Mutating a nanobody against a bacterial orphan protein

The target is an orphan protein from bacteria, or possibly one domain of it.

Target sequence: MKKTIALTHPKIKTARLVDSIKHDIKKYLGRERRKALPEGTDYWTFDCQFGATQETAVEVFTSEINKKIDEAVEQELTGFYVEILARAAAHKPKTDTTQND

Starting nanobody sequence, numbered sequentially along the chain: QVQLQESGGGLVQPGGSLRLSCAASGFTVSDYLMNWVRQAPEKGLEWVSAIEPNGGYTYYKDSVKGRFTVSRDNAKNTLYLQMNSLKPEDAAQYYCAKLLIDAGGGYDYRGQGTQVTVSS

Predicted structure:
């Protein structure tokens, strides 16, 4: 997910929008975690970014996203950028051998 | 796997009524803030109505308030828009949609929509 999400609406209060946004992100994460892992991988992890704009976005943990949304509301932002990219990961192989160069 | 299928559009005279349906699969509509949006030819998407996941509180664009009613049937996983006292300006392609995702007023929708035409 790479989205710029609105925090304002002409009829819906910001607090209600925030609840809906947090719920949608939670559902998105759950769906990505249930996807079948590619061969050679052990688990799903997520590379996340958050900011007022895409250009100002910084790396955040998945667990921090809800707090960052609340902070964006406190800062009176009209929207924010969030990036959540699923990445299949593996534990480092103990038997991995490489030719040196 | 997530699908929205709108239906119930058609041709009506001014003052007529239509009931639109949005059948959903792959997710539970009562878990989400659900919206009706519409698009007239060569115009952008226009928000029409919304219904909240909890309690079912409803919202309407001012120009449709009192004429349109949004509702849902959780057993059928289906969203409805009852449209009464239809006007020529209501003619559009109607879509059901989830949460507003883009700051530019974009919506996450999955159906082809249903056409509402109001003849003079």

Nothing here rests on measurement: every structure and every effect on binding is a computed prediction.

Trial 1 makes Ile101Glu in the nanobody's CDR3, and predicted affinity falls. Ile101 only grazes the target strand at Thr4, Ile5 and Ala6, and with glutamate there the nanobody has no reliably modelled position on the target. A charge may be poorly suited to this uncharged stretch. The starting design remains the baseline, the best design so far, on which each new trial is built.

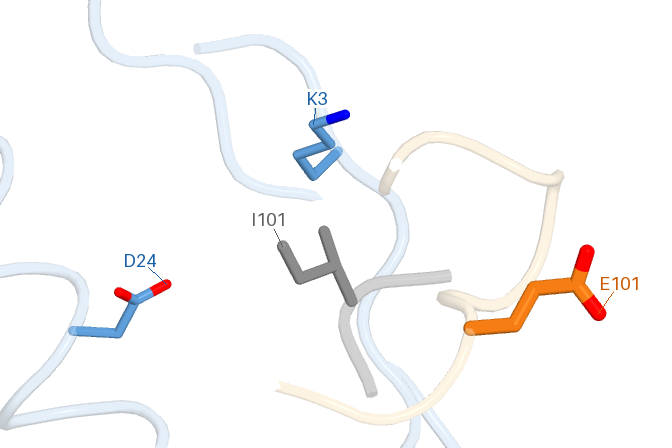
Ile101Glu, overlaid on the earlier design's pose near target Lys3 and Asp24, with the old side chain gray, the new one orange and target residues blue. Throughout, dashed lines are the polar contacts of just the one model drawn; some don't hold up in repeat predictions, and the text doesn't count them.

Trial 2, Tyr59Val + Ile101Thr, is predicted to bind more weakly. In the baseline, Tyr59 of CDR2 lies against target Lys11 and Ile12. Valine probably lacks the reach to cover that loop, while threonine makes position 101 more polar. The variant's binding mode is uncertain, and the two effects cannot be separated.

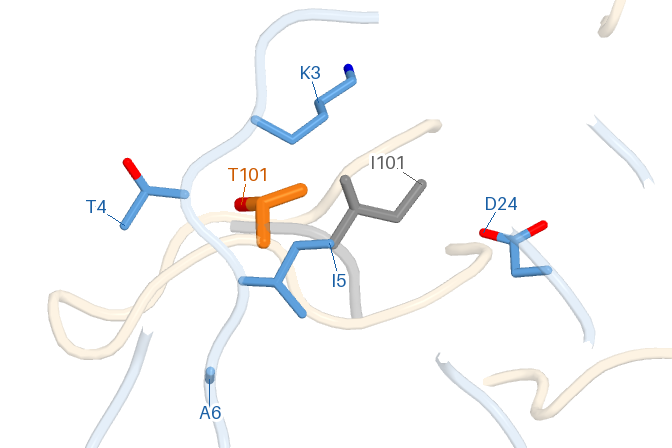
Ile101Thr with target Lys3, Thr4, Ile5, Ala6 and Asp24.

In trial 3, Pro53Gly + Tyr59Phe, predicted affinity decreases. Pro53 of CDR2 makes only slight contact with target Arg16, but glycine could loosen the loop. Phenylalanine keeps the ring at 59 and gives up the hydroxyl. Without a dependable model of the complex, either could be responsible.

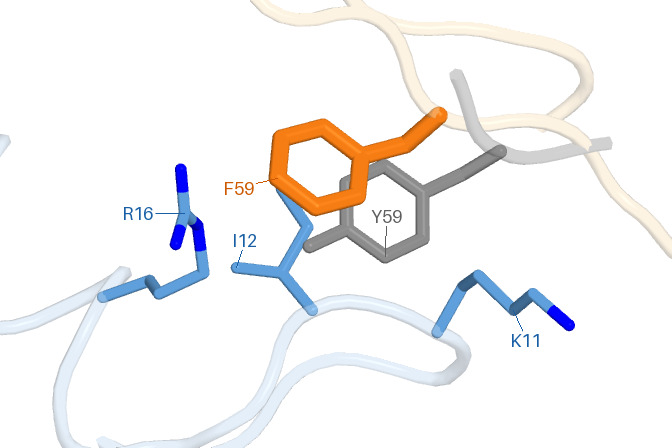
Tyr59Phe with target Lys11, Ile12 and Arg16.

Trial 4 combines Tyr59Arg + Leu100Phe + Asp102Leu, and predicted affinity falls sharply. Leu100 and Asp102 of CDR3 only skim the target strand in the baseline. Arginine at 59 would replace a ring with a positive charge beside target Lys11, a plausible penalty, though the variant's placement is too uncertain to confirm it.

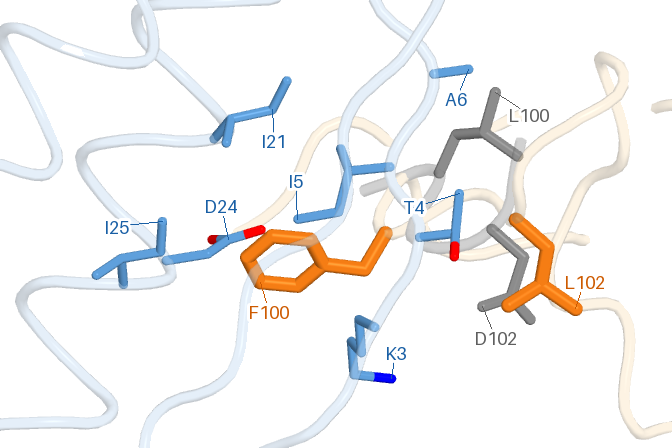
Leu100Phe + Asp102Leu with target Lys3 to Ala6, Ile21, Asp24 and Ile25.

With Ala50Met, trial 5 is predicted to bind much more weakly. The small Ala50 of CDR2 just reaches target Ile12, and the methionine variant settles into no convincing pose. A light contact need not mean spare room: the longer side chain may crowd Ile12 or neighbouring nanobody residues.

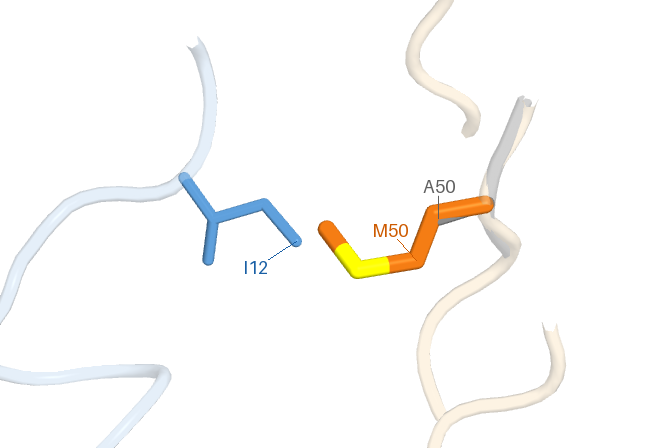
Ala50Met, overlaid on the earlier design's pose, with target Ile12.

Trial 6 introduces Glu52Trp + Ile101Tyr, and predicted affinity decreases. Glu52 of CDR2 forms a salt bridge with target Arg16 that tryptophan cannot reproduce. Losing it is a likely cost, but the new contacts are uncertain and the tyrosine's share is unknown.

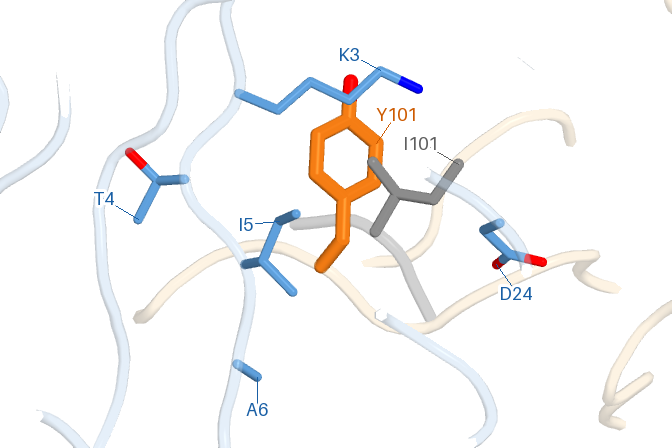
Ile101Tyr with target Lys3 to Ala6 and Asp24.

Trial 7 makes Leu100Phe alone, leaving predicted affinity about the same. Where leucine only brushes target Ile5, the ring rests against both Ile5 and Asp24. Meanwhile, nanobody Ala103 loses its backbone hydrogen bond to target Thr4, so the gain and loss may cancel. The starting design is still the baseline.

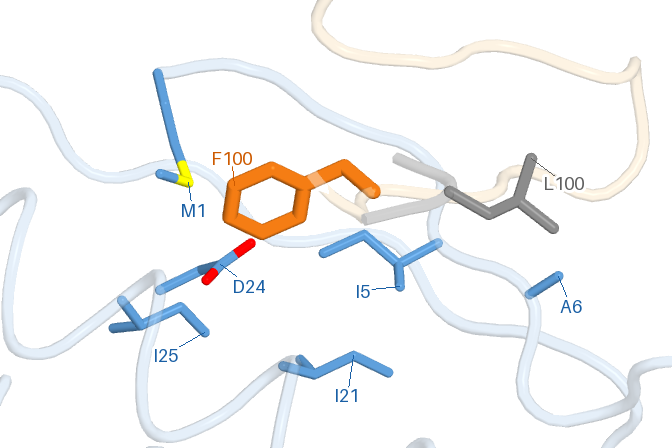
Leu100Phe with target residues including Ile5, Ile21 and Asp24.

In trial 8, Pro53Arg + Ile101Phe + Ala103Ile, predicted affinity rises. Unlike the proline, Arg53 forms a salt bridge with Asp19 and lies along His23 on the target helix. Phe101 makes firmer contact with target Ile5, while Ile103 still touches target Thr4 but lacks alanine's backbone hydrogen bond and its contact with Ala6. In CDR1, Tyr32 leaves target His23 and gains a hydrogen bond to Arg31.

The new charge pair and the larger hydrophobic side chains could all contribute, and this trial cannot divide the credit. The three mutations enter the baseline.

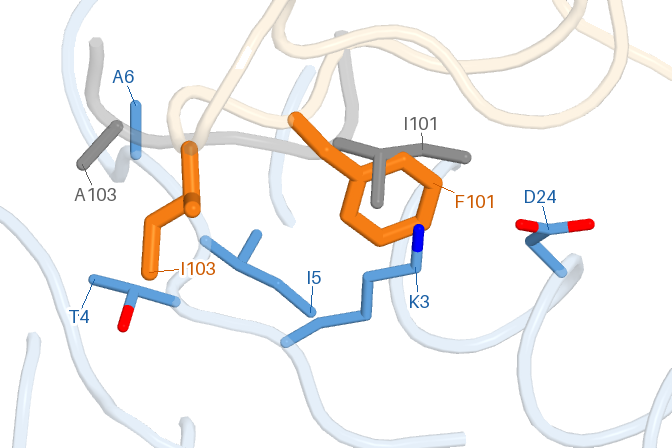
Ile101Phe + Ala103Ile with target Lys3 to Ala6 and Asp24.

Trial 9, Leu99Asn + Leu100Phe, leaves predicted affinity essentially unchanged. Leu99 sits against target Ser20, Ile21 and Asp24, whereas asparagine keeps only Asp24 and hydrogen-bonds to it. Phe100 reaches target Ile5, Ile21 and Asp24, and nanobody Leu33 loses contact with target Ser20. Contacts seem to be redistributed without net benefit, and neither mutation is kept.

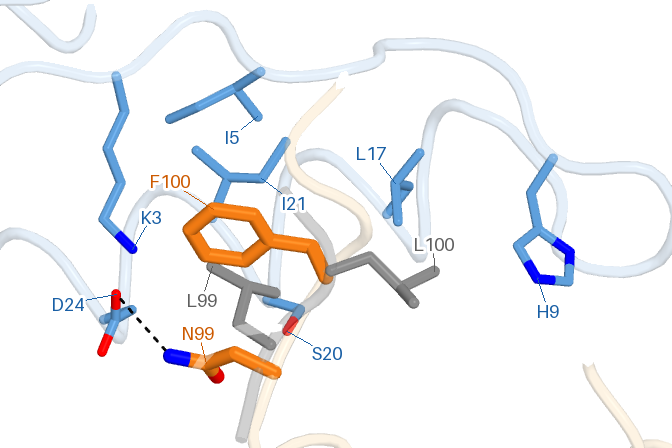
Leu99Asn + Leu100Phe with target residues including Ile5, Ser20, Ile21 and Asp24.

Trial 10 applies Arg53Pro + Leu100Ile + Asp102Leu, and predicted affinity falls. Proline gives up target Asp19 and His23, and Ile100 merely skims target Ala6 and His9. Leu102 leans on target Ala6 in place of Asp102's backbone hydrogen bond to Thr4, and nanobody Leu99 loses target Asp24. The missing polar interactions probably outweigh the added packing.

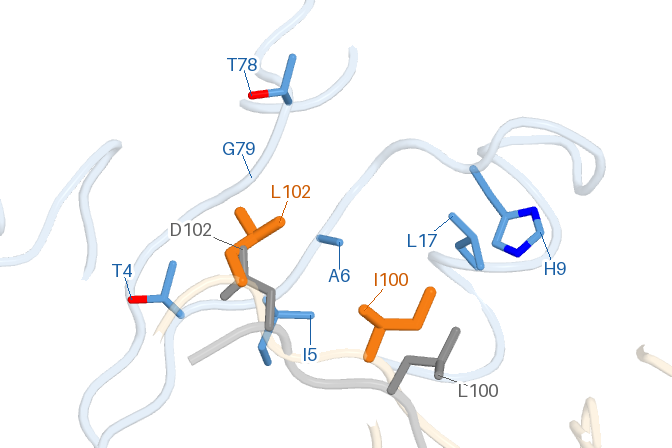
Leu100Ile + Asp102Leu with target residues including Thr4, Ile5, Ala6 and His9.

Asn54Gly, in trial 11, makes no appreciable difference to predicted affinity. Neither residue at this CDR2 position holds a lasting contact with the target, which fits the result, although nanobody Leu100 picks up target Leu17. The baseline stays that of trial 8.

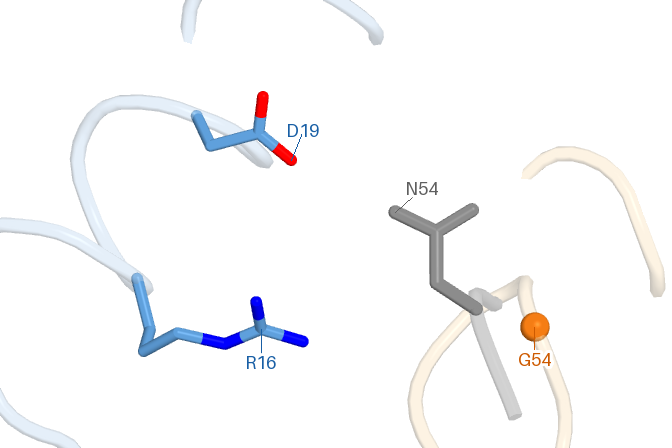
Asn54Gly with target Arg16 and Asp19.

Trial 12, Leu99Asn + Asp102Ile, is predicted to bind more tightly. Asn99 again trades contact with target Ser20 and Ile21 for a hydrogen bond to Asp24, whose carboxylate suits an amide donor. Ile102 lies against target Lys3, probably along its hydrocarbon stem, and the backbone bond from 102 to Thr4 disappears.

The rest of CDR3 gains contacts: Leu100 meets target Ile21, Ile103 meets target Ile5, and Phe101 forms a backbone hydrogen bond with target Ala6. This suggests that the whole loop sits better along the strand. Both mutations are carried forward.

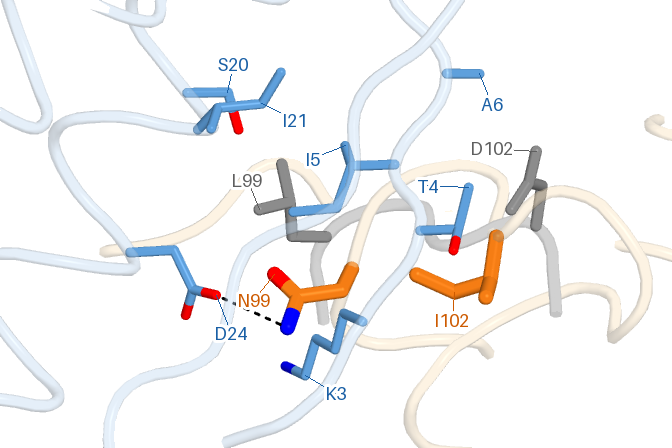
Leu99Asn + Asp102Ile with target Lys3 to Ala6, Ser20, Ile21 and Asp24.

Trial 13 makes Tyr59Asp, and predicted affinity decreases greatly. Tyrosine covers target Ile12 in this baseline, while aspartate loses it and hardly reaches Lys11. A new contact between nanobody Tyr57 and target Arg16 does not compensate. A nearby lysine is apparently no guarantee that an acid will find a partner.

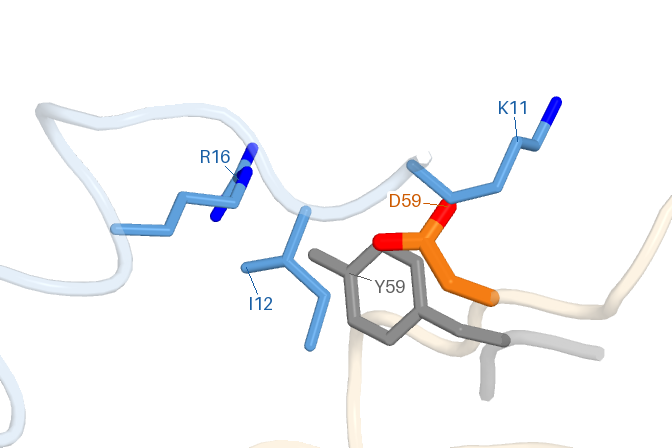
Tyr59Asp with target Lys11, Ile12 and Arg16.

With Arg53Pro alone, trial 14 sees predicted affinity fall. The salt bridge to target Asp19 and the contact with His23 vanish, and proline offers no lasting replacement. Elsewhere, nanobody Ile102 loses target Lys3 and Tyr59 gains target Lys11. This single reversal shows that Arg53 matters in its own right, probably through its reach and charge, and it stays in the baseline.

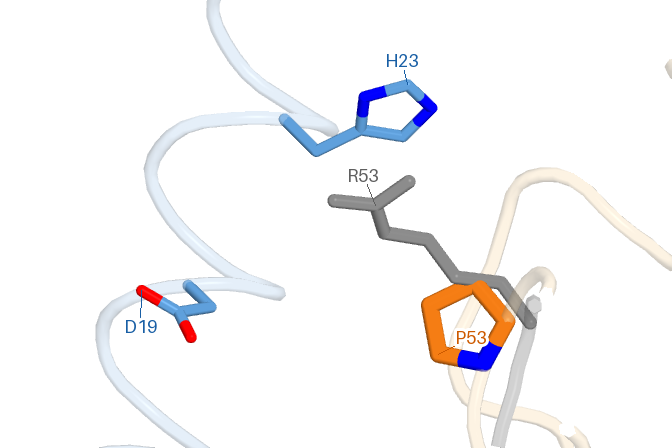
Arg53Pro with target Asp19 and His23.

Trial 15 returns to Leu100Phe, and predicted affinity increases. Leu100 by now touches target Ile5, Ser20 and Ile21, and the ring keeps these while adding Asp24, spanning strand and helix. Nanobody Tyr59 gains target Lys11, while Asp108 loses target Lys3. Phe100 joins the baseline.

The same mutation is neutral in trial 7, perhaps because there it costs the backbone bond between position 103 and target Thr4, which is present here. The new baseline also differs from the trial 9 variant only by Asp102Ile, which points to a benefit from Ile102 in this setting. A mutation's value can depend on its neighbours.

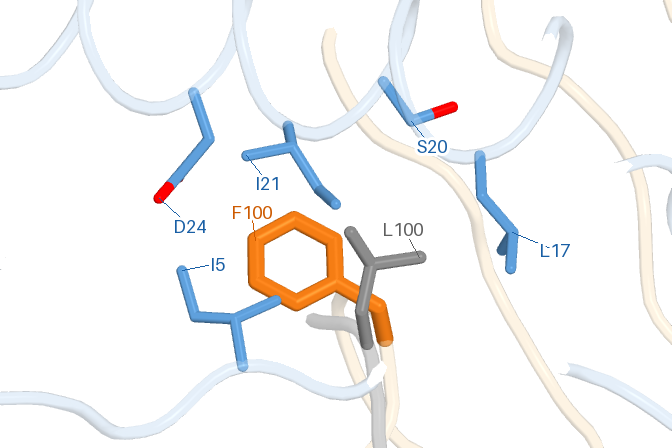
Leu100Phe with target Ile5, Leu17, Ser20, Ile21 and Asp24.

In trial 16, Arg53Pro + Ile102Leu + Ile103Ala, predicted affinity falls steeply. Proline again forfeits target Asp19 and His23, while Leu102 still touches target Lys3. Ala103 retains the backbone bond to target Thr4 but no longer reaches Ile5, and Phe101 stops packing against target Ala6. The loss exceeds that from Arg53Pro alone in trial 14, suggesting that side-chain bulk and shape along the strand also count.

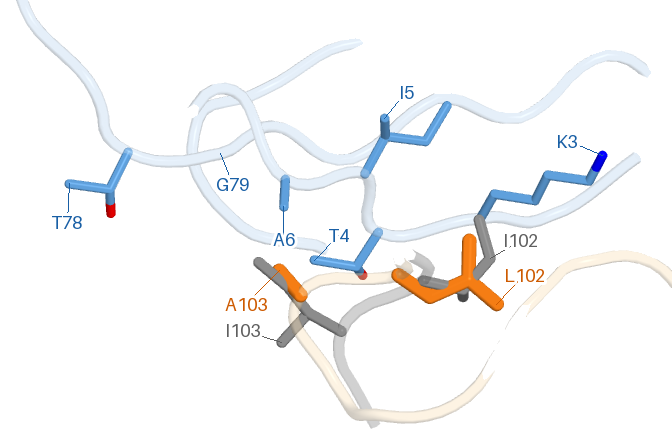
Ile102Leu + Ile103Ala with target Lys3 to Ala6, Thr78 and Gly79.

Trial 17, Tyr32Thr + Leu33Val + Tyr59Gly, is predicted to bind far more weakly. In the baseline, Tyr32 hydrogen-bonds to target Arg31, Leu33 touches target Ile12 and Ser20, and Tyr59 covers target Lys11 and Ile12. Shrinking them together probably strips away too much contact surface, though no trustworthy pose emerges to show which loss matters most.

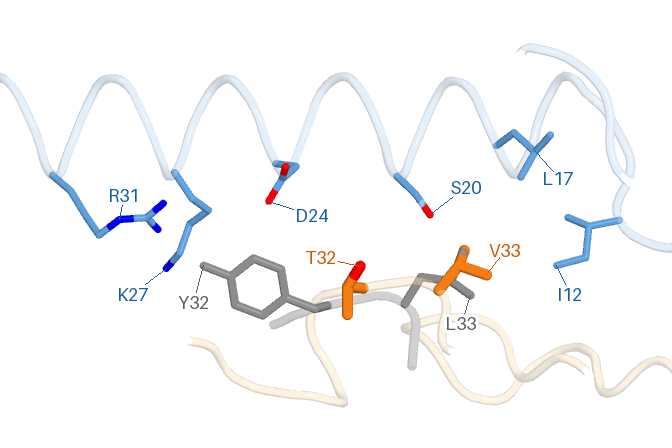
Tyr32Thr + Leu33Val with target residues including Ile12, Ser20, Lys27 and Arg31.

Trial 18 brings Asp31Gln + Arg53Asn + Ile102Trp, and predicted affinity decreases sharply. Position 31 exchanges its salt bridge with target Lys27 for a backbone hydrogen bond to His23. Position 53 exchanges its salt bridge with target Asp19 for a hydrogen bond to Ser20. Trp102 touches target Ile5 as well as Lys3, but Phe101 loses its packing against target Ala6. Neutral amides seem poor substitutes for the charge pairs, although the bulky tryptophan may share the blame.

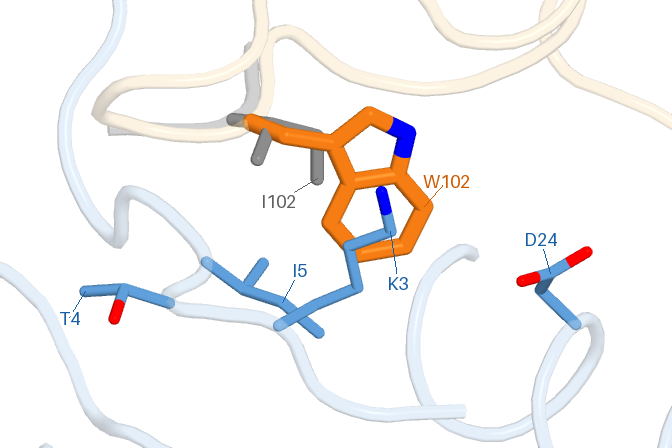
Ile102Trp with target Lys3, Thr4, Ile5 and Asp24.

Trial 19 makes Tyr59Glu, and predicted affinity falls. Glutamate stays against target Lys11, without a salt bridge, and loses Ile12. Its extra length may explain why the penalty is milder than with aspartate, though the baselines differ. Both acids give up Ile12, which suggests that covering this hydrophobic residue is an important part of the tyrosine's role. Tyr59 is retained.

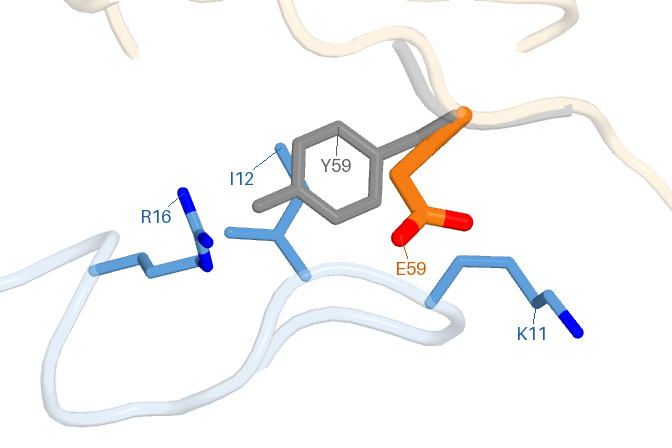
Tyr59Glu with target Lys11, Ile12 and Arg16.

The best design overall is that of trial 15, carrying Pro53Arg + Leu99Asn + Leu100Phe + Ile101Phe + Asp102Ile + Ala103Ile. It is predicted to bind far more tightly than the starting nanobody, and its interface is modelled with confidence.

Final sequence: QVQLQESGGGLVQPGGSLRLSCAASGFTVSDYLMNWVRQAPEKGLEWVSAIERNGGYTYYKDSVKGRFTVSRDNAKNTLYLQMNSLKPEDAAQYYCAKNFFIIGGGYDYRGQGTQVTVSS

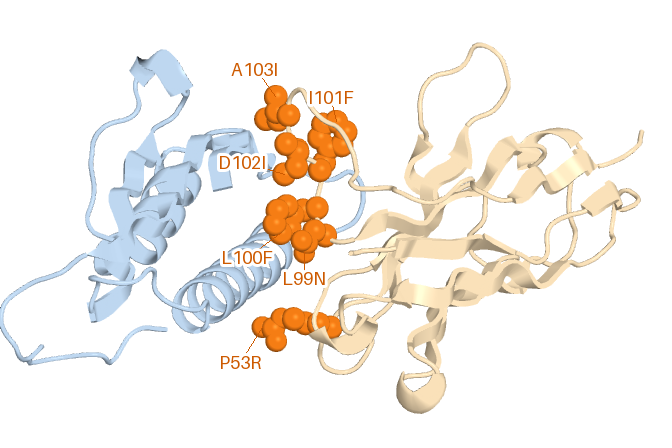
The final complex, with the target pale blue, the nanobody pale orange and side chains that differ from the start as orange spheres.

Against this target, the predictions favor a largely hydrophobic CDR3 running along the strand from Lys3 to Ala6. Nanobody Phe101 and Ile103 make backbone hydrogen bonds to target Ala6 and Thr4, and Ile102 rests on target Lys3. With the loop so arranged, an aromatic ring at 100 bridges target Ile5 and the helix, and an amide at 99 pairs with target Asp24.

Along the helix, the predictions favor complementary charges: an acid at nanobody position 31 for target Lys27, an acid at 52 for Arg16, and arginine at 53 for Asp19, with only the last tested on its own. Nanobody Tyr32 adds a hydrogen bond to target Arg31. The target loop from His9 to Ile12 is covered by nanobody Leu33, Trp47 and Tyr59, with framework Asp62 pairing with target Lys11.

The changes they disfavor most clearly are acids at 59, glutamate at 101, proline at 53 and a long side chain such as methionine at 50. Combined mutations also argue, less directly, against removing the charges that face the helix or shrinking the side chains at 32, 33, 59 and 103.